Designing a nanobody against a chromosome partitioning protein

The target is a chromosome partitioning protein from Cyanobacteriota.

Target sequence: MPQQVISIMANSGGVGKTTLTVNLAYQLAKKGKSVAMFGCDPNGSLTLFCGLDDPPPEKTLDYVLRSEFKGDYPLKPVWREHIKGVDACLGGLPLTNTTQRLVLDKRGAYLLADVLEDHPLPHDVVLIDCPGTIEQLHIAALSASTGVLITLKPEDKDLDAMAKLLEWISTTRSELRLKPAPEVIGIVPNGAKNRAMHRDNLGLSGIEGVIGLPEIMKQMEIPMFPTIKDGAYIANAAAAGLPLGLYRASDPSNQVYAKIAAAIIKEMT

Starting nanobody, numbered sequentially along the chain: QVQLVESGGGLVQAEGSLRLSCLVSGDIYGVLEMGWYRQAPGKQREFVARILLGFKPQYADSVRGRFTISKDNSKKTLYLQMGSLQPEDTAVYYCRLARRYDYWGQGTQVTVSS

This is the structural model for those sequences.
């Protein structure tokens, strides 16, 4: 069974990237898959959203990407009182040192890929929580990935940011000659509100001639997942350090996260 | 408001070439398609070429290999380079920008003589 290494990417801040990561990890674990989450964002919220304390700098992803790393991943169990098989390798501010090494190292683009090859993880799935906008850490994440999952708000500027991210992925995997080349698994519209702009961009206006994401993603041959509506329970779960499935099992957004998890598992068969 | 102004049409002999331009004005985010469509007399408007999400070109089968779509973001201009032109390419060519709203230019006439 091939390990899936999935980068969770966005190219706009505050679009729910880390929320998607933790909720996807939970749904994968509910389906019997072991998951490692990598906090690959210096400014990320993964620690908080997992209900964990900040690690010492030497117990982060920065250490994993150093030459002295010897396969002793600094993994923390997540939600162990509730579910088995979820671990996190936390990131944070120490990753600013990682960014410099990515620029200066001859193999900087491949550092994470090399580490995962030299020191295999036993997990079925690795989820990489990437920075909110394109930067050097995205290159390392992309090179290590078997697939990419993109999240965005259904707003005009976020559509533009997504288009730039898609172009960047296409160019970068070609320039680096990645083999196998990571594919975009799909896009996840997130934080939808009852607004005309959101309905139009999601193809829900019912007005002939209005072009939205579903039509374009179909033409691009990129799957589009169901939309995650903006909701207080999602935000409250994150603040409590819990996945939505533990915080409010009846919330319909759990079905979207479960559908994404099923798509990743399909790639393992 | 977004406005589109096409130019570069004209009369050309068969097997000739033309380059159409579409100048885009206005402030627009989230453009999903920038494209060219054409309408011959007595026929419905048909798709010619487009750029999806600002980077992925697509072509109608009838023009694949002969036409090239491109853009120059600094000049806010969409181009259609038309080569190996044939009389059946004779039409009014329209520039389109698509997002939540469709925007169309006034069109530019291309006439290919045999």
């Amino acid at each position: 069974m091939p390990q899936q290494v999935i980068s969770i990417m966005a190219n706009s801040g505050g679009v729910g990237k880390t929320t998607l990561t933790v909720n996807l990890a939970y749904q994968l674990a509910k389906k019997g898959k072991s998951v490692a989450m990598f906090g690959c964002d210096p400014n990320g919220s993964l620690t908080l959203f997992c209900g964990l304390d900040d690690p010492p700098p030497e117990k982060t992803l920065d250490y994993v990407l150093r030459s002295e790393f010897k396969g002793d991943y600094p993994l923390k169990p997540v939600w162990r009182e509730h579910i088995k098989g979820v671990d996190a390798c936390l990131g944070g501010l120490p990753l600013t040192n990682t960014t410099q090494r990515l620029v200066l190292d001859k193999r900087g683009a491949y550092l994470l890929a090399d580490v995962l090859e030299d020191h295999p993880l036993p997990h079925d799935v690795v989820l990489i929580d990437c920075p909110g906008t394109i930067e050097q850490l995205h290159i390392a994440a992309l090179s290590a990935s078997t697939g990419v999952l993109i999240t965005l708000k259904p707003e005009d500027k976020d559509l533009d940011a997504m288009a730039k991210l898609l172009e960047w992925i296409s160019t970068t995997r070609s320039e680096l000659r990645l083999k196998p080349a990571p594919e975009v698994i799909g896009i996840v519209p997130n934080g939808a509100k009852n607004r005309a702009m959101h309905r139009d961009n999601l193809g829900l206006s019912g007005i002939e001639g209005v072009i939205g994401l579903p039509e374009i993603m179909k033409q691009m041959e990129i799957p589009m997942f169901p939309t995650i509506k903006d909701g207080a329970y999602i935000a409250n779960a994150a603040a409590a350090g819990l996945p939505l499935g533990l915080y409010r099992a009846s919330d319909p957004s759990n079905q979207v996260y479960a559908k994404i998890a099923a798509a990743i598992i399909k790639e393992m068969t | 408001q977004v406005q589109l102004v096409e130019s570069g049409g004209g009369l050309v002999q068969a097997e000739g070439s033309l380059r159409l331009s579409c100048l885009v004005s206005g402030d627009i985010y989230g453009v999903l398609e920038m494209g060219w469509y054409r309408q011959a007399p007595g026929k419905q408007r048909e798709f010619v070429a487009r750029i999806l999400l600002g980077f992925k070109p697509q072509y109608a089968d009838s023009v694949r290999g002969r036409f090239t779509i491109s853009k120059d973001n600094s000049k806010k201009t969409l181009y259609l380079q038309m080569g190996s032109l044939q009389p059946e390419d004779t039409a009014v060519y329209y520039c389109r920008l698509a997002r939540r709203y469709d925007y169309w230019g006034q069109g530019t006439q291309v006439t290919v003589s045999s």

All structures and outcomes here are computed predictions about the binding interface, not measurements.

The first round makes K56P in the binder's CDR2, where Lys56 rests against the target's Met220. Is there any predicted binding penalty? Yes, a large one, and the parent sequence stays. The variant has no reliable pose, so contacts cannot explain the result. Proline removes a backbone NH and restricts the chain, which may distort the loop.

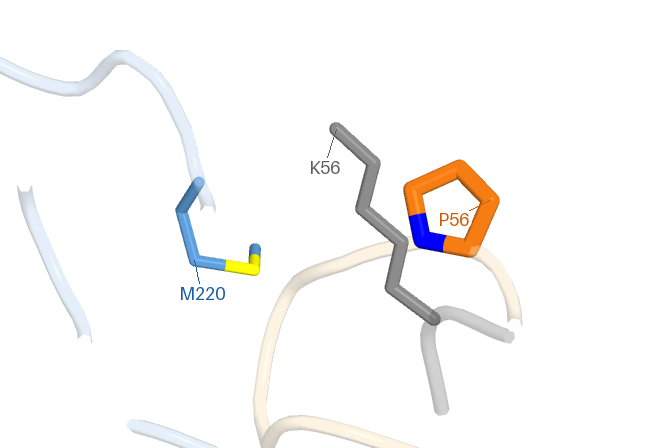
K56P laid onto the parent's pose near Met220, with the old side chain gray, the new one orange and target residues blue. The close-ups each come from a single predicted structure, whose polar contacts are dashed; only those that persist from model to model count as bonds in the text.

K56F/Q58S replaces the same lysine along with Gln58, which hydrogen-bonds to the backbone of the target's Gln219. Should we expect binding to stay intact or change? It is predicted to stay about the same, and the pair is not kept. Phe56 lies against the target's Leu166, Glu167 and Met220, while Ser58 makes no lasting contact. The binder's Phe55 gives up Leu166 and Met220 for Lys164, and its Gly30 loses a backbone hydrogen bond to Asp156. The new ring seems mostly to take over its neighbor's job.

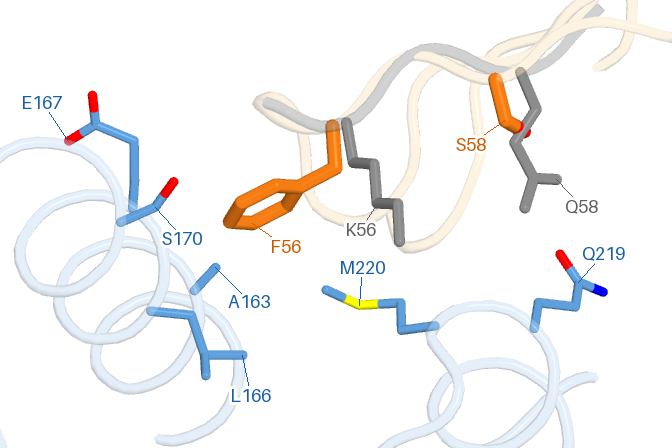
K56F/Q58S with the target's Leu166, Glu167, Gln219 and Met220.

Leu52, also in CDR2, sits against the target's Gln219 and Met220. Would the nanobody bind better or worse after L52W? Worse, by prediction, so the leucine stays. No dependable pose emerges, though one plausible reading is that the indole is too bulky for the space beside this helix.

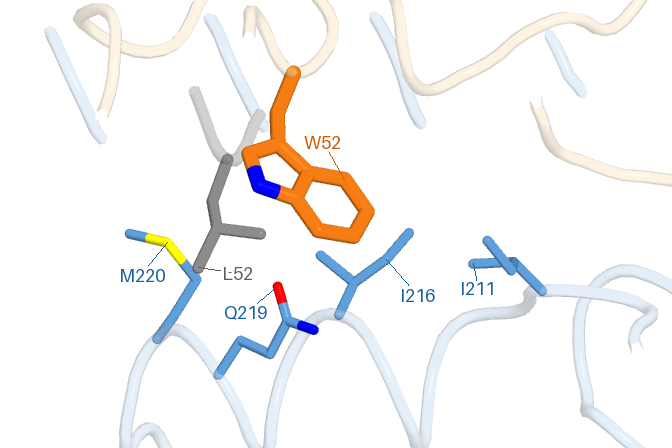
L52W with the target's Ile216, Gln219 and Met220.

In CDR3, Arg99 forms a salt bridge with the target's Asp156 and a backbone hydrogen bond with Ile211. Arg100 pairs with Asp156 and Asp200 and lies along Met197 and Asn201. Is predicted binding preserved in the R99S/R100S variant? No, it is reduced, and both arginines remain. The model cannot place this variant with confidence. Short, neutral serines presumably leave the aspartates without partners, but this round cannot divide the loss between the two positions.

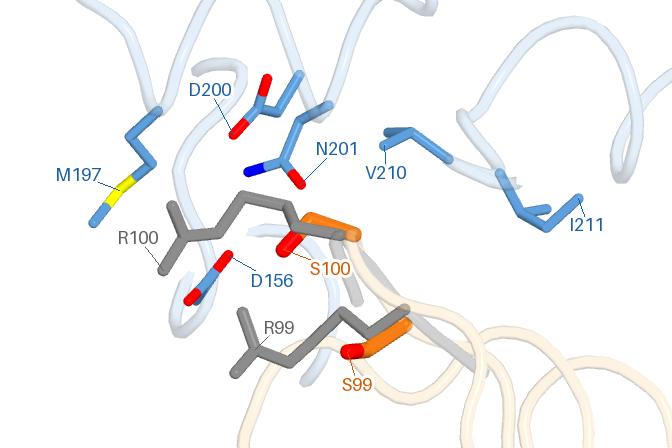
R99S/R100S with the target's Asp156, Asp200, Asn201 and Ile211.

Q58S/Y101G changes Gln58, with its hydrogen bond to the target's Gln219, and CDR3's Tyr101, which only grazes Asp200. Before it goes on an order sheet, does it hurt binding? No, it is predicted to help, and the variant becomes the parent sequence. Ser58 has no steady partner, and Gly101 just brushes the target's Val210. The binder's Arg100 adds close contact with Asp156, while its Leu53 loses Ala163. Removing the ring may let CDR3 settle better, though neither substitution is tested alone.

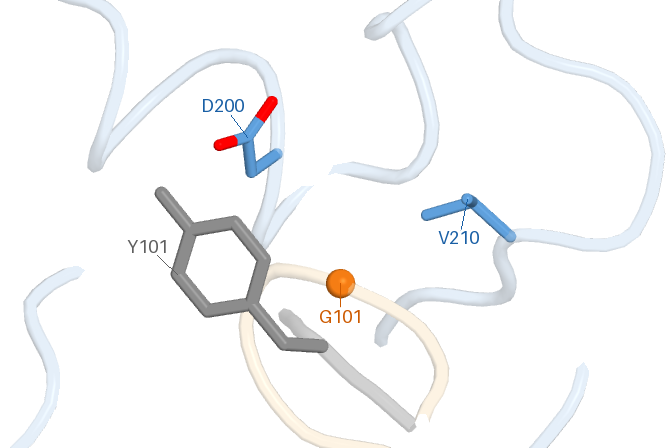
Y101G with the target's Asp200 and Val210.

In the new parent sequence, Tyr29 of CDR1 makes only glancing contact with the target's Asp156 and Asp160. Does Y29S carry a predicted binding penalty? None; it brings a gain and is carried forward. Ser29 skims the same aspartates, so the contacts do not explain the improvement. A small polar side chain may simply suit this acidic edge better than a ring with little to do.

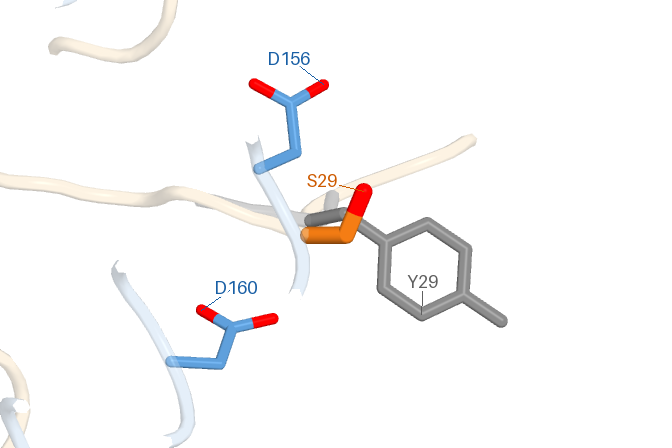
Y29S with the target's Asp156 and Asp160.

Next door, the binder's Gly30 uses its backbone to hydrogen-bond with the target's Asp156 and Asp160. Should we expect G30N to leave binding intact or change it? The prediction changes greatly for the worse, and glycine stays. Asn30 leans on Asp156 but makes neither hydrogen bond. The binder's Arg99 also loses its salt bridge to Asp156, although Leu52 gains contact with Ile216. A side chain here probably keeps the backbone from approaching the acidic helix.

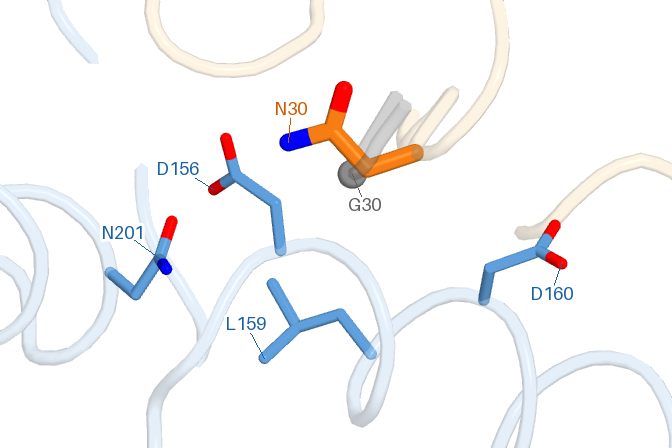
G30N with the target's Asp156, Leu159 and Asp160.

Arg50 of CDR2 hydrogen-bonds to the target's Gln219. Would the nanobody bind better or worse with R50N? Better, the model predicts, and Asn50 joins the parent sequence. The hydrogen bond to Gln219 persists, so no new contact accounts for the gain. Perhaps a short, neutral amide supplies that bond without the cost of pinning down a long, charged side chain.

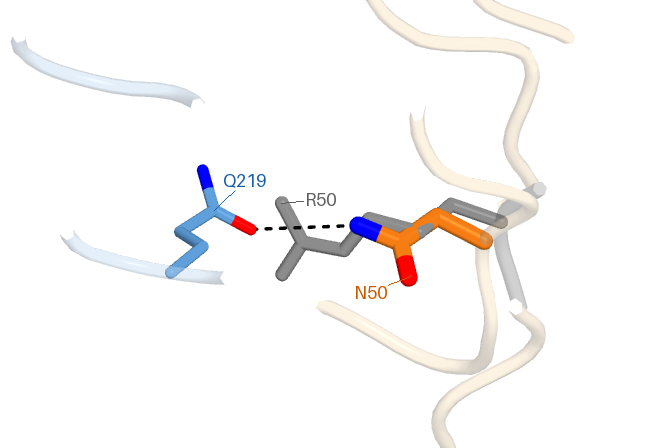
R50N with the target's Gln219.

R100L replaces the CDR3 arginine that forms salt bridges with the target's Asp156 and Asp200 and runs alongside Met197 and Asn201. Is binding preserved? No, the computed loss is large, and the substitution is dropped. Leu100 makes only faint contact with Asp156, Asp200, Asn201 and Val210, and the binder's Asn50 loses its hydrogen bond to Gln219. Together with the serine pair, this suggests that the site needs arginine's charge and reach, which a hydrophobic side chain cannot replace.

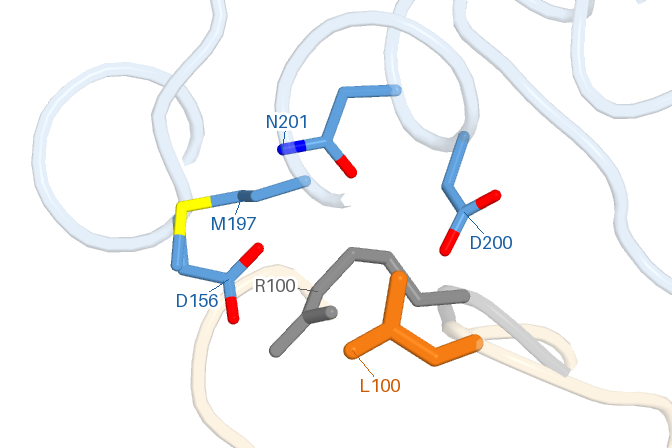
R100L with the target's Asp156, Met197, Asp200 and Asn201.

Leu32 in CDR1 nestles against the target's Ile211, Gly212 and Ile216, where a loop runs into a helix. Does L32W hurt binding? Yes, predicted binding suffers, so Leu32 is retained. Trp32 keeps those contacts and adds Leu159 and Leu213, while the binder's Arg99 and Arg100 gain hydrogen bonds to Ile211 and Asn201, respectively. However, Arg100 loses its packing against Asp156 and Met197, and Leu53 trades Met162 for Ala163. The larger ring may win its extra contacts by unsettling its neighbors.

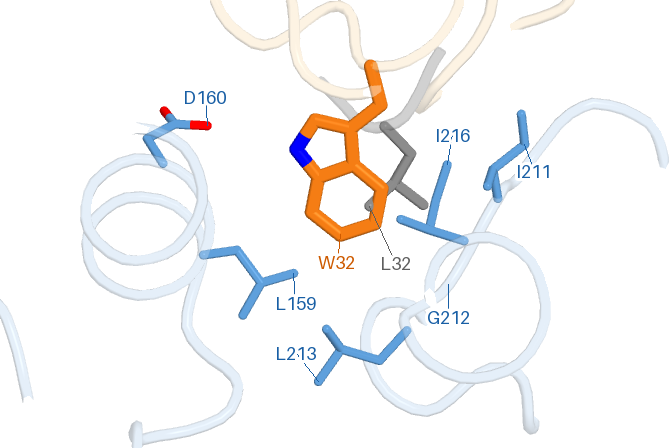
L32W with the target's Leu159, Ile211, Gly212, Leu213 and Ile216.

L52F/L53I alters adjacent CDR2 leucines. Leu52 touches the target's Gln219 and Met220, and Leu53 fits among Met162, Ile216 and Met220. Is there a binding penalty? Yes, a large one is predicted, and the parent sequence stands. With no trustworthy pose, the cause is uncertain. An aromatic at 52 may crowd the helix, as suspected for tryptophan, or isoleucine's branch near the backbone may fit poorly at 53.

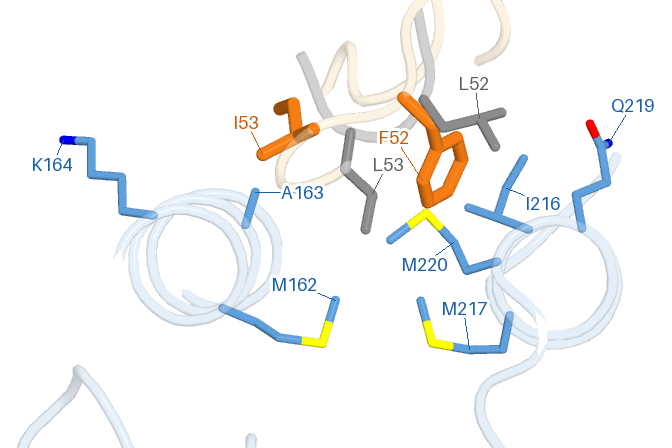
L52F/L53I laid onto the parent's pose near the target's Met162, Ile216, Gln219 and Met220.

L53V/F55D changes that same Leu53 together with Phe55, whose ring covers the target's Leu166, Glu167 and Met220. Should we expect binding to hold or change? It is expected to weaken, and the pair is set aside. The nanobody adopts a different pose, with Val53 against Ala163, Leu166, Glu167 and Met220, and Asp55 without a stable partner. Valine appears to move onto the surface that the ring has vacated, leaving Met162 and Ile216 behind.

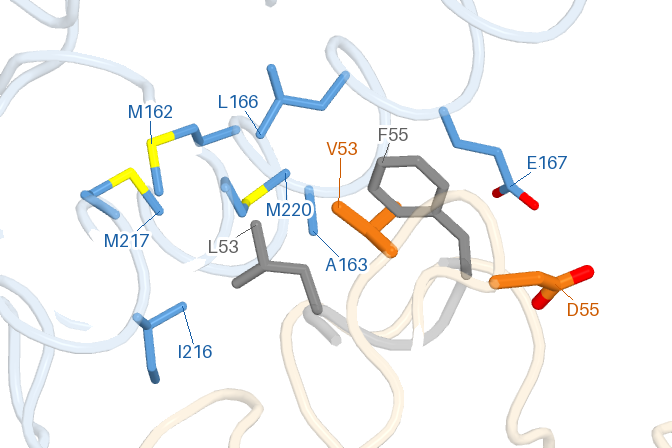
L53V/F55D with the target's Met162, Leu166, Glu167, Ile216 and Met220.

G30R returns to the CDR1 glycine, whose backbone now hydrogen-bonds to the target's Asp160. Would the nanobody bind better or worse with an arginine here? Much worse, according to the prediction, and the substitution is not adopted. Arg30 touches Asp160 but forms no salt bridge, and the backbone hydrogen bond disappears. The binder's Phe55 loses Met220, and Arg100 loses its packing against Asp200 and Asn201. Even a complementary charge does not seem to make up for the added bulk.

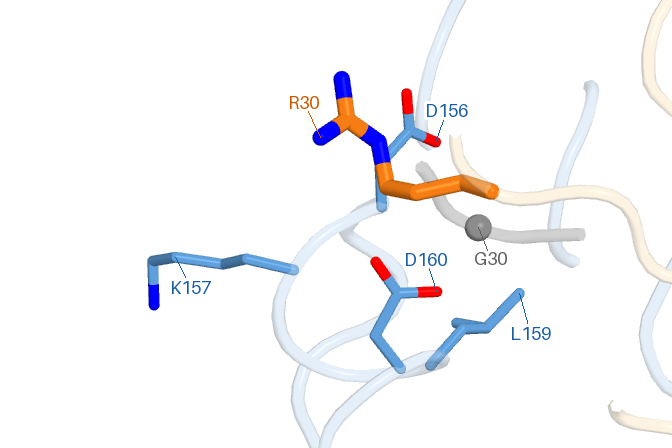
G30R with the target's Asp156, Lys157 and Asp160.

F55D alone replaces the CDR2 ring that lies over the target's Leu166, Glu167 and Met220. Is predicted binding preserved? No, it falls sharply, and Phe55 stays. Asp55 finds no lasting contact and the pose shifts, separating the binder's Leu53 from Met162 and its Lys56 from Met220. A carboxylate is likely a poor match for a hydrophobic patch bordered by glutamate. The milder loss with L53V/F55D may reflect valine covering that patch in its different pose.

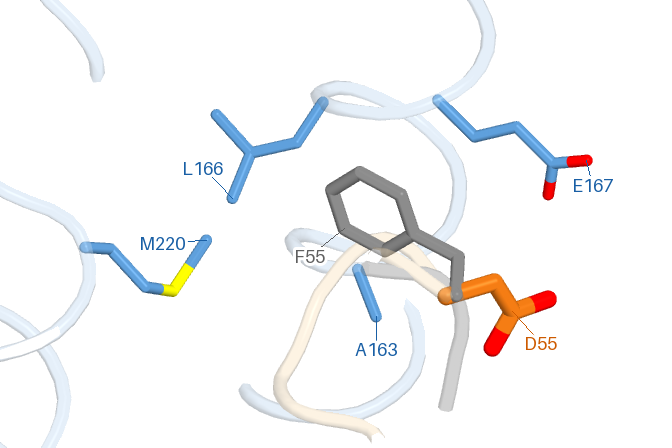
F55D with the target's Ala163, Leu166, Glu167 and Met220.

G30D puts aspartate in place of the binder glycine whose backbone bonds to the target's Asp160. Does it hurt binding? Yes, the modelled damage is severe, and the parent sequence is unchanged. Asp30 loses the hydrogen bond and sits close to the like charge of Asp156. The binder's Leu32 and Leu53 pick up Leu159 and Ala163, respectively, but Arg100 loses Asn201. Repulsion probably contributes, yet neutral, positive and negative replacements all fare badly, which points to a lack of room as the shared cause.

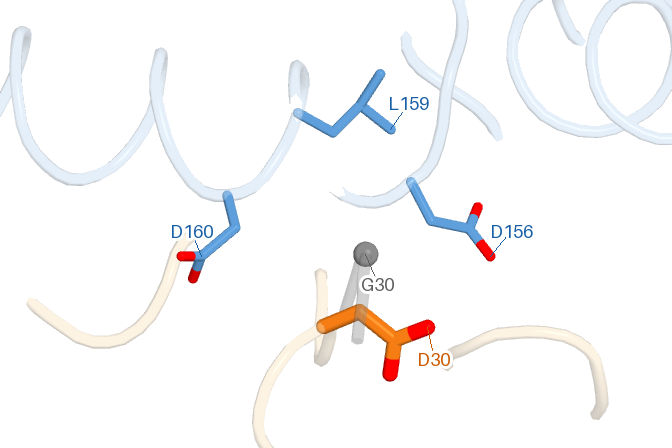
G30D with the target's Asp156, Leu159 and Asp160.

The best design overall carries Y29S/R50N/Q58S/Y101G. It has a confidently modelled interface and is predicted to bind far better than the starting nanobody.

Its sequence is: QVQLVESGGGLVQAEGSLRLSCLVSGDISGVLEMGWYRQAPGKQREFVANILLGFKPSYADSVRGRFTISKDNSKKTLYLQMGSLQPEDTAVYYCRLARRGDYWGQGTQVTVSS

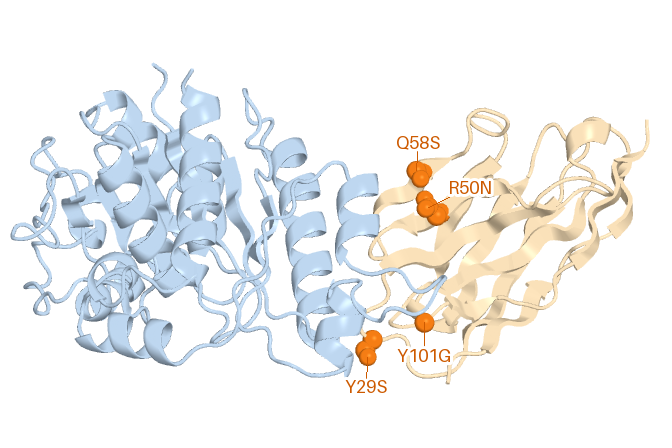
The whole final complex, with the target pale blue, the binder pale orange and side chains that differ from the start as orange spheres.

The predictions favor a binder that meets this target's acidic and hydrophobic surfaces with different chemistry. The target's Asp156 and Asp200 call for long, positive side chains, supplied by the binder's Arg99 and especially Arg100. Its Asp160 is best approached by the bare backbone of Gly30. The target's Met162, Leu166, Ile211, Ile216 and Met220 suit leucines at binder positions 32, 52 and 53 and an aromatic ring at 55, with Lys56 alongside. The binder's Ala98 and Asp102 add contacts with the target's loop at Ile211 and Gly209.

Around that core, the predictions favor smaller residues: asparagine at binder position 50 to hydrogen-bond with the target's Gln219, serine at 29, and Ser58 with Gly101 as a pair. They argue against adding a side chain at 30, aromatic bulk at 32 or 52, aspartate at 55, proline at 56, or losing the charge at 100.